Substitutions in a minibinder against ribonuclease VapC

The target is ribonuclease VapC from Actinomycetota: MIVVDASAIANMLVYADGRGRKARAIMGRDTEWAAPEHWKAEVFSVLRGLVLGGKLTHDHGAGALSRIPRLGVDHVSLDPLLPRMWQLRSAVSGYHAAYVALAEARDLTLVTADARLARAAARYCRIELAS

The starting binder is: MYVEFEVKNLSKKTIKEIAKALDEFAEKNNVLVLVFASDGMIIQGASPEGVSGDYDSVEIWVPESYVEEVKKIVEEAIKKYN

The predicted pose of the binder on its target:
């Protein structure tokens, strides 16, 4: 089982190039995926940003979004994670703290395409960079 | 486990029909199947007019247990539309 963040999921869904292939290779080897309960909203936000930033067409964004219900990600309540997320507040920003707290709590590797998160989280859990 | 493979020498019509057939297969079997055009973008869910570019291949990402069924669907689409 691996913890997958929104950047890894978005790259896996959207890109045929090396960014997408690397995410798919990592996620395709370990298909038991976990994320905090808000992961769908975060993937939505990434896809929206790609469309509005001109990186992805509206139709391609909608296509990627339609695949989210079939991912079968095991979602985890934030409630038990909140105390640890608060402890991490100076080292890891925003929604990223939830992914780090989950990975740490379950002794799982965190898969991310975000190099800044990978660097910030490396002292707390195992990291695999999918970019 | 997922695997990724490429299918080359396809017309745009055949590419669209492959994507459509694999979406139907994925829905029926409740599985994840991803289809990418050679221009580096997902083509599933896009309108036919929204799939632009000069490409002649797809990359398919599929659970290993469904690979043979997916390849059979692709071969049938090639025979019918390509």
């Amino acid at each position: 089982m691996i913890v997958v963040d929104a950047s890894a999921i978005a790259n896996m869904l959207v890109y045929a190039d090396g960014r997408g292939r690397k995410a798919r290779a990592i996620m395709g080897r370990d298909t038991e995926w976990a994320a905090p309960e808000h992961w769908k909203a975060e993937v939505f936000s990434v896809l929206r940003g790609l469309v509005l930033g001109g990186k992805l067409t509206h139709d391609h964004g909608a296509g990627a979004l339609s695949r989210i219900p079939r991912l079968g990600v095991d979602h985890v309540s934030l409630d038990p994670l909140l105390p640890r997320m608060w402890q991490l507040r100076s080292a890891v920003s925003g929604y990223h703290a939830a992914y780090v707290a989950l990975a740490e709590a379950r002794d799982l590797t965190l898969v991310t395409a975000d190099a800044r998160l990978a660097r910030a989280a490396a002292r707390y859990c195992r990291i695999e960079l999918a970019s | 486990m997922y695997v990724e493979f490429e299918v080359k020498n396809l017309s745009k019509k055949t590419i669209k029909e492959i994507a459509k057939a694999l979406d139907e297969f994925a829905e029926k079997n409740n599985v994840l199947v991803l289809v990418f055009a050679s221009d580096g973008m997902i083509i599933q869910g896009a309108s036919p007019e929204g799939v632009s570019g000069d490409y002649d291949s797809v990359e398919i990402w599929v659970p290993e247990s469904y690979v043979e069924e997916v390849k059979k669907i692709v071969e049938e689409a090639i025979k019918k539309y390509n």

All structures and changes in binding described here are computed predictions, not measurements.

(1) Predicted affinity after M1→Y stands level with that of the starting design, which remains the incumbent. At the binder's amino terminus, methionine and tyrosine alike only graze target G28 and T31, so the aromatic ring apparently finds little surface to bury.

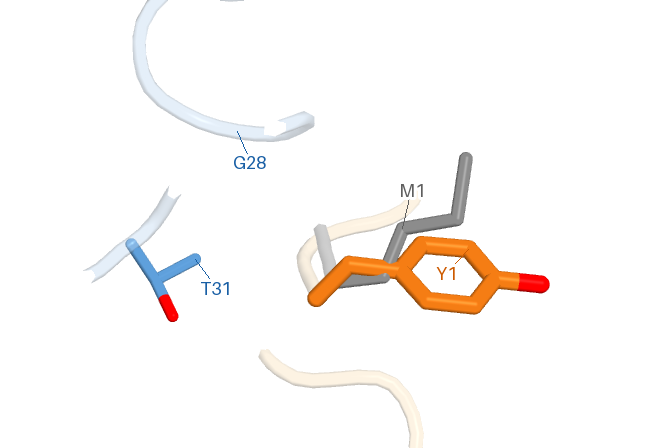
M1→Y, with the old side chain in gray, the new one in orange, and target G28 and T31 in blue. The close-ups each come from a single predicted structure, whose polar contacts are dashed; the text goes by what most predictions agree on, which may be fewer bonds.

(2) The E59→K variant shows essentially unchanged binding in the model and is set aside. Glutamate in the binder's third strand forms a salt bridge with target R21, whereas lysine puts a like charge beside it. Tolerance of this reversal suggests that the bridge contributes little overall.

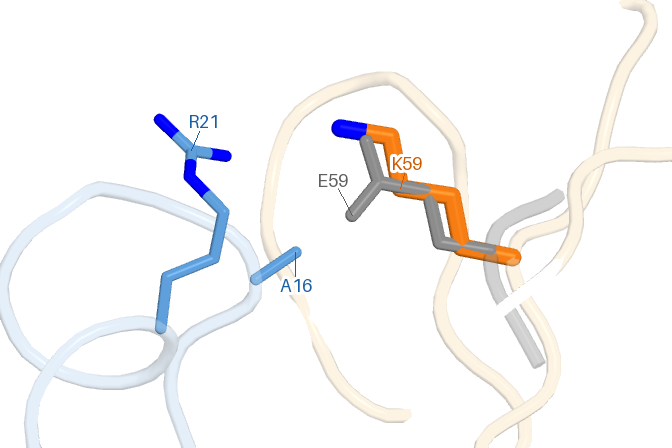
E59→K with target A16 and R21.

(3) E59→N seems to enhance predicted affinity, and this candidate becomes the incumbent. Asparagine gives up the salt bridge and scarcely reaches target R21. Since it outperforms both glutamate and lysine, a short neutral side chain may suit the site better than a long charged one, which is costly to strip of water.

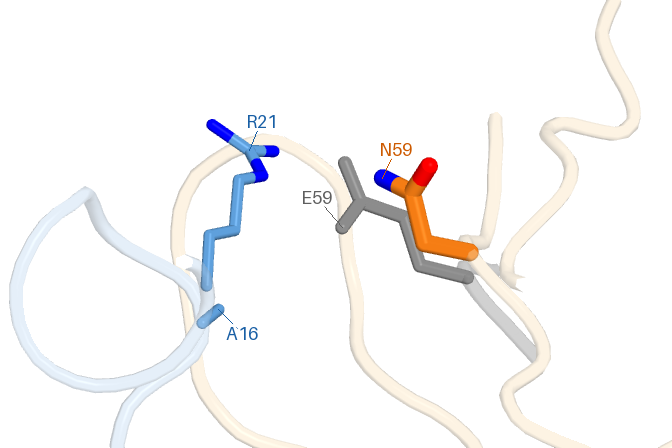
E59→N with target A16 and R21.

(4) For L32→E, the prediction is that binding is down. This binder loop leucine rests against target R67 and L71. Glutamate forms salt bridges with R67 and R70 but lets go of L71, while binder Y2 parts from target W33. The ion pairs apparently fail to repay the lost nonpolar contact, and leucine stays.

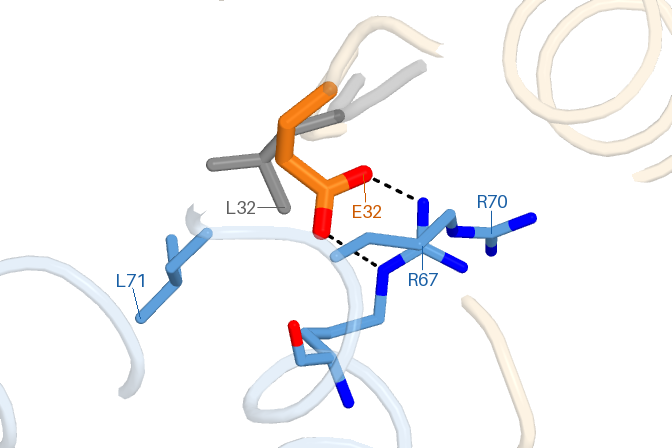
L32→E with target R67, R70 and L71.

(5) If L32→F, G40→S and I43→V go ahead, the incumbent is expected to be matched as a binder. Among these loop residues, phenylalanine keeps leucine's partners and adds target M12 and R70, serine brushes target V14 and A16, and position 43 still has no steady partner. Losses elsewhere, at target W33 and L56, may offset the gains. None of the substitutions is kept.

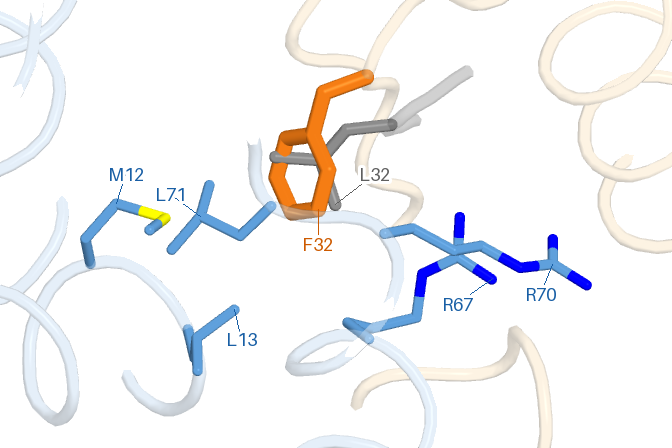
L32→F with target M12, L13, R67, R70 and L71.

(6) Computed affinity after I43→L stands level with that of the incumbent, which is retained. Neither isomer holds a lasting contact with the target, so moving the side chain's branch point probably changes little at the interface.

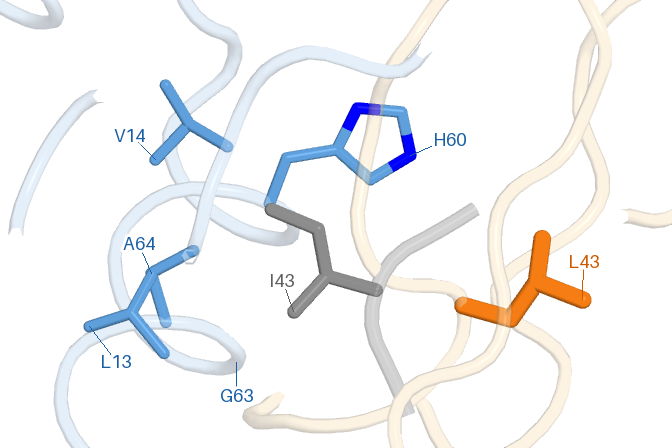
I43→L with target L13, V14, H60, G63 and A64.

(7) The variant carrying M1→I, E27→H and G45→I shows poorer predicted binding and is dropped. Binder I1 now meets target R29, and I45 lies against target G63 and R67, which glycine only skimmed. In the first helix, H27 is as marginal to target R70 as glutamate was. Binder M41, however, loses target L56. Replacing a flexible glycine may disturb the loop, although no single substitution can be blamed.

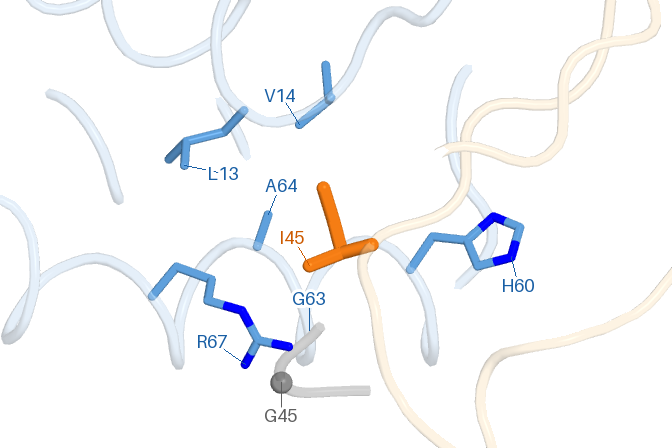
G45→I, with the old binder laid onto the new pose and target residues including G63 and R67.

(8) Together, L32→R, F36→W and Q44→I seem to diminish modelled affinity, so the incumbent stays. The binder shifts on the target. In its second strand, F36 had covered target L13 through A16 and R24, but tryptophan retains only R24. Binder positions 32 and 44 both leave target R67, with arginine contacting target W33 and L71, and isoleucine moving to H60. The lost packing plausibly matters, but the individual effects cannot be separated.

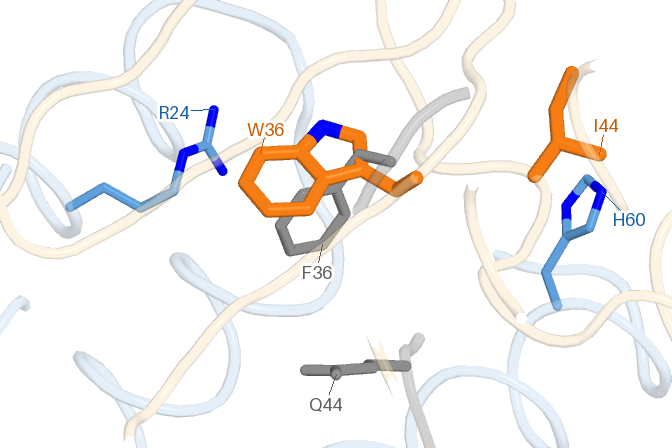
F36→W and Q44→I with target R24 and H60, the old binder laid onto the new pose.

(9) For F36→P, G50→S and W61→F, the computed call is that binding is flat. Proline keeps only target A16 and R24, and loop position 50 remains at the fringe of target H60. In the third strand, F61 holds target R24 and G28 where tryptophan held M12, R24 and W33. New packing of binder L32 against target M12, and of binder I42 against target V14 and Y15, may compensate. The candidate is not adopted.

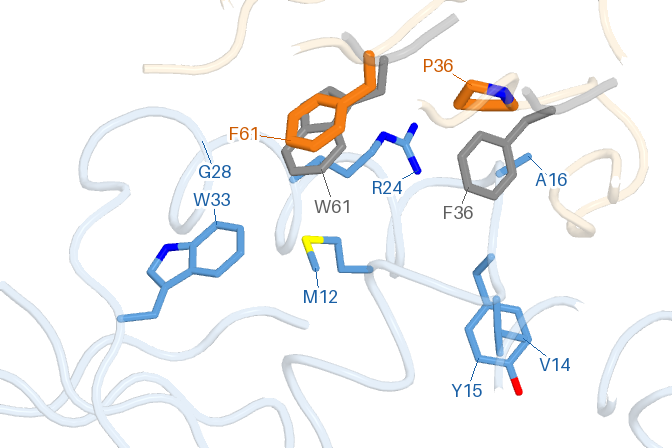
F36→P and W61→F with target M12, V14, Y15, A16, R24, G28 and W33.

(10) If W61→F goes ahead alone, the incumbent is again predicted to be matched. The smaller ring releases target M12 and W33 and settles against R24 and G28. Either aromatic side chain appears adequate here, and tryptophan remains.

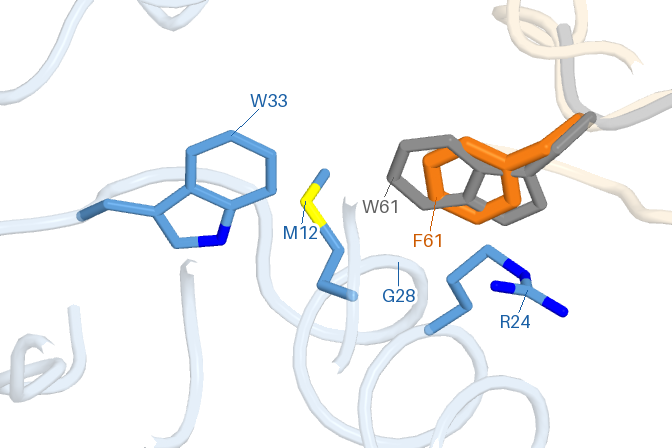
W61→F with target M12, R24, G28 and W33.

(11) Modelled affinity after D23→Y, I43→V and A46→S stands about level with that of the incumbent, which carries on. The binder's first helix loses its salt bridge from D23 to target R67. In the loop, position 46 gives up target H60, while the previously unengaged position 43 picks up H60 and G63. These changes may cancel, or each may be minor.

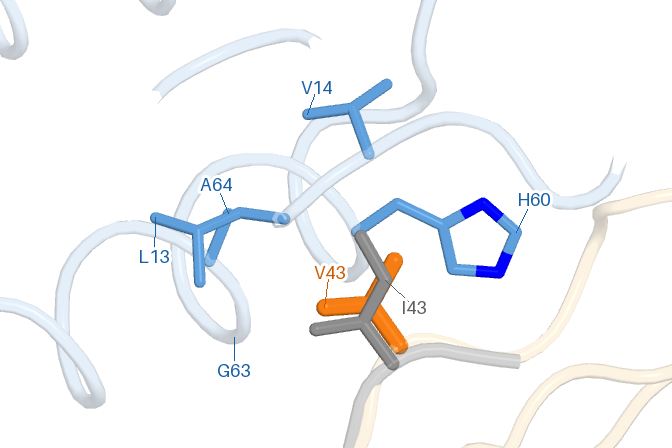
I43→V with target L13, V14, H60, G63 and A64.

(12) The variant with Y2→S, I43→Q and Q44→E shows much the same predicted binding and is not kept. In the first strand, serine loses tyrosine's packing against target G28, T31 and W33 but preserves the main-chain hydrogen bond to G28. Binder Q43 gains target G63, and position 44 loses target R67. Binder M41 moves onto both of those residues, perhaps making up the difference.

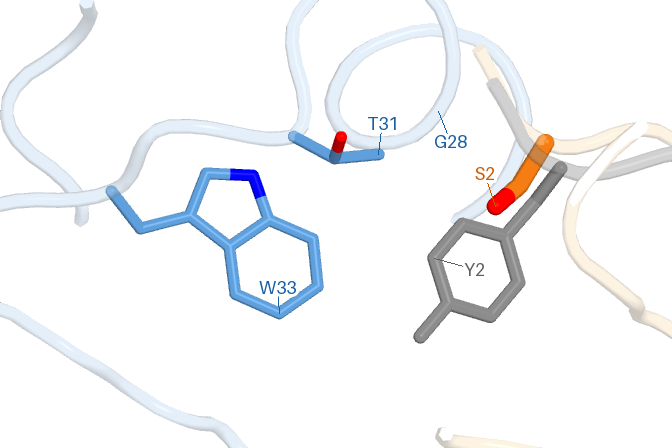
Y2→S with target G28, T31 and W33.

(13) E27→W, V31→I and A37→P seem to enhance computed affinity, and all pass into the new incumbent. Tryptophan lies against target R70, which glutamate hardly reached. Loop positions 31 and 37 still only brush target R70 and A16, respectively. Elsewhere, binder L32 gains target M12 and the backbone of binder S38 hydrogen-bonds to target R21, although binder E4 loses its salt bridge to target R24. Proline may set the neighbouring loop in a favorable shape, but this candidate cannot apportion credit.

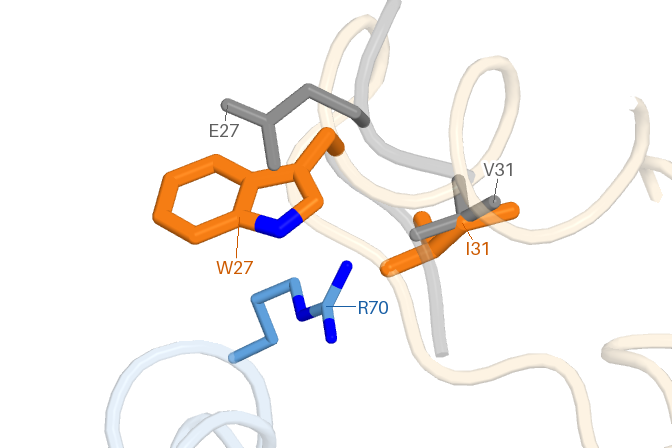
E27→W and V31→I with target R70.

(14) For L34→E, I42→W and Q44→K, the prediction is that binding is sharply down. The pose shifts, and second-strand position 34 trades packing against target M12 and R67 for a salt bridge with R67. Binder position 42 loses its hold on target L13, V14 and Y15, including a main-chain hydrogen bond to V14. Lysine brings a positive charge close to target R67, where glutamine had made a hydrogen bond. Any of these could be costly, and the incumbent stays.

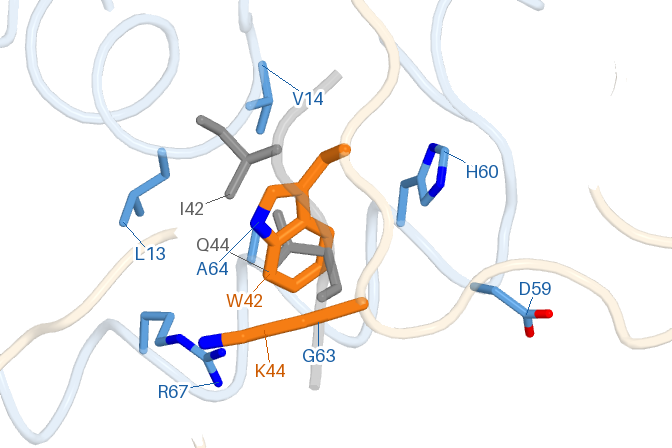
I42→W and Q44→K with target residues including L13, V14, H60 and R67.

(15) If D39→I goes ahead, the incumbent is expected to be the better binder, so aspartate is retained. Isoleucine removes a like-charge pairing between this loop position and target D17, but makes only glancing contact with target A16. The binder also loses the S38 hydrogen bond to target R21 and the L32 contact with target M12, while regaining the E4 salt bridge. Aspartate may support the loop's shape despite the nearby charge.

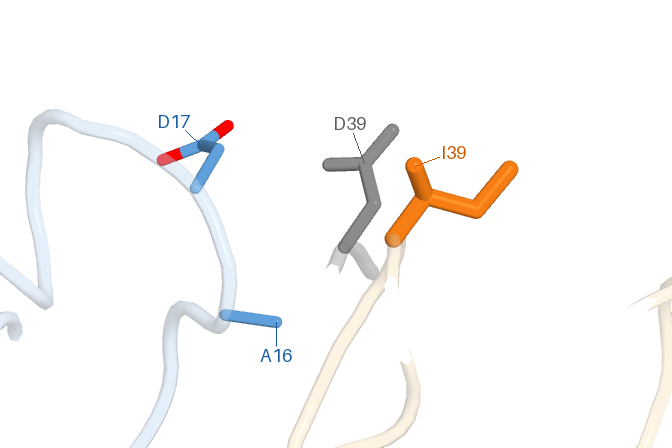
D39→I with target A16 and D17.

(16) Predicted affinity after W27→E stands above that of the incumbent, and the restored glutamate is carried forward. Packing against target R70 dwindles to a light touch, while binder P37 settles onto target A16. The contacts do not clearly explain the improvement. The result does imply that the gain in candidate 13 comes from V31→I, A37→P or both.

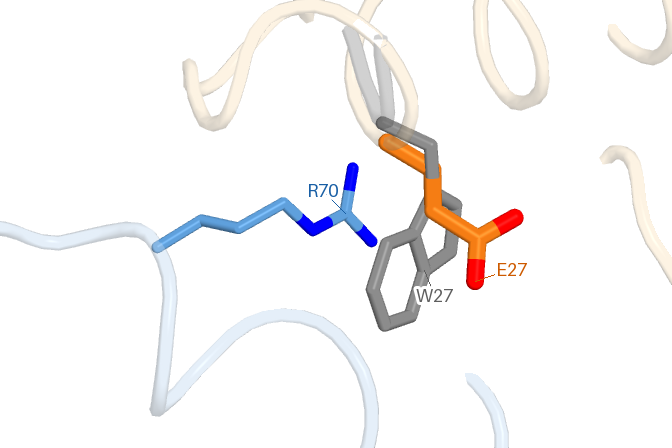
W27→E with target R70.

(17) Q44→I seems to diminish modelled affinity greatly, and glutamine stays. In the incumbent it rests against target H60 and G63 and hydrogen-bonds to R67, whereas isoleucine finds no stable partner. The main-chain hydrogen bond to target A16 also passes from binder G40 to M41, suggesting that the loop slips. Glutamine probably anchors this particular loop arrangement, since its replacement by glutamate is tolerated in the different setting of candidate 12.

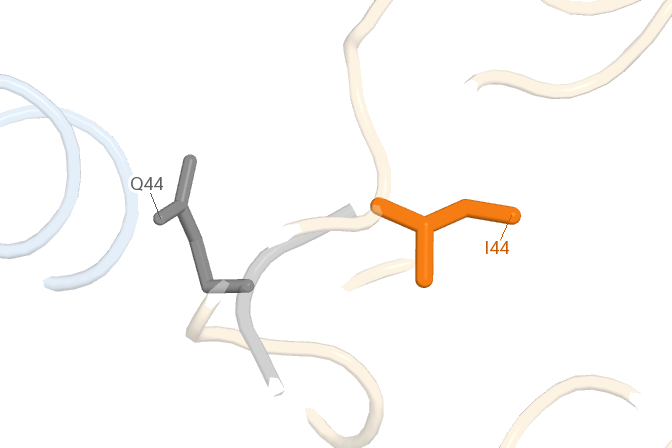
Q44→I, with the old binder laid onto the new pose.

The best design overall is candidate 16, which differs from the start by V31→I, A37→P and E59→N. It is predicted to bind far better than the start, with a confidently modelled interface.

Its sequence is: MYVEFEVKNLSKKTIKEIAKALDEFAEKNNILVLVFPSDGMIIQGASPEGVSGDYDSVNIWVPESYVEEVKKIVEEAIKKYN

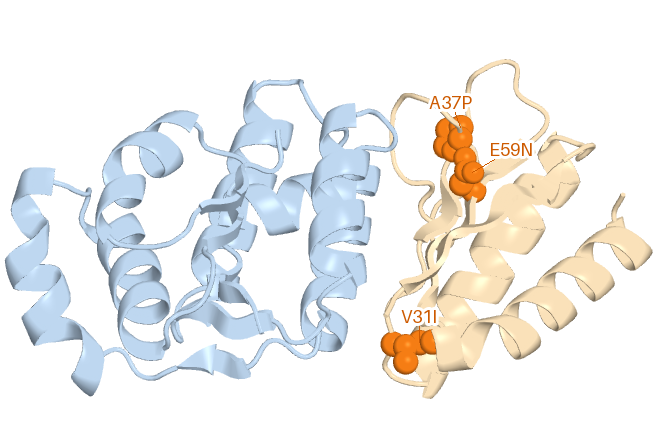
The final complex, with the target in pale blue, the binder in pale orange, and side chains that differ from the start as orange spheres.

Against this target, the predictions favor a binder whose loop pairs its backbone with the target's, binder G40 with target A16 and binder I42 with target V14. Nonpolar side chains at binder positions 41 and 42 cover target V14 and Y15, and glutamine at 44 reaches target H60, G63 and R67. Hydrophobic residues at binder positions 32 and 34 meet target M12 and R67, with 32 also covering L71. The aromatic binder residues Y2, F36 and W61 extend the interface, though each can be replaced in at least one setting.

The predictions also favor neutral asparagine at binder position 59, isoleucine at 31 together with proline at 37, aspartate over isoleucine at 39, and glutamate over tryptophan at 27. They weigh against trading the packing at 32 for salt bridges, against combining new charges at 34 and 44 with extra bulk at 42, and strongly against isoleucine in place of the hydrogen-bonding glutamine at 44.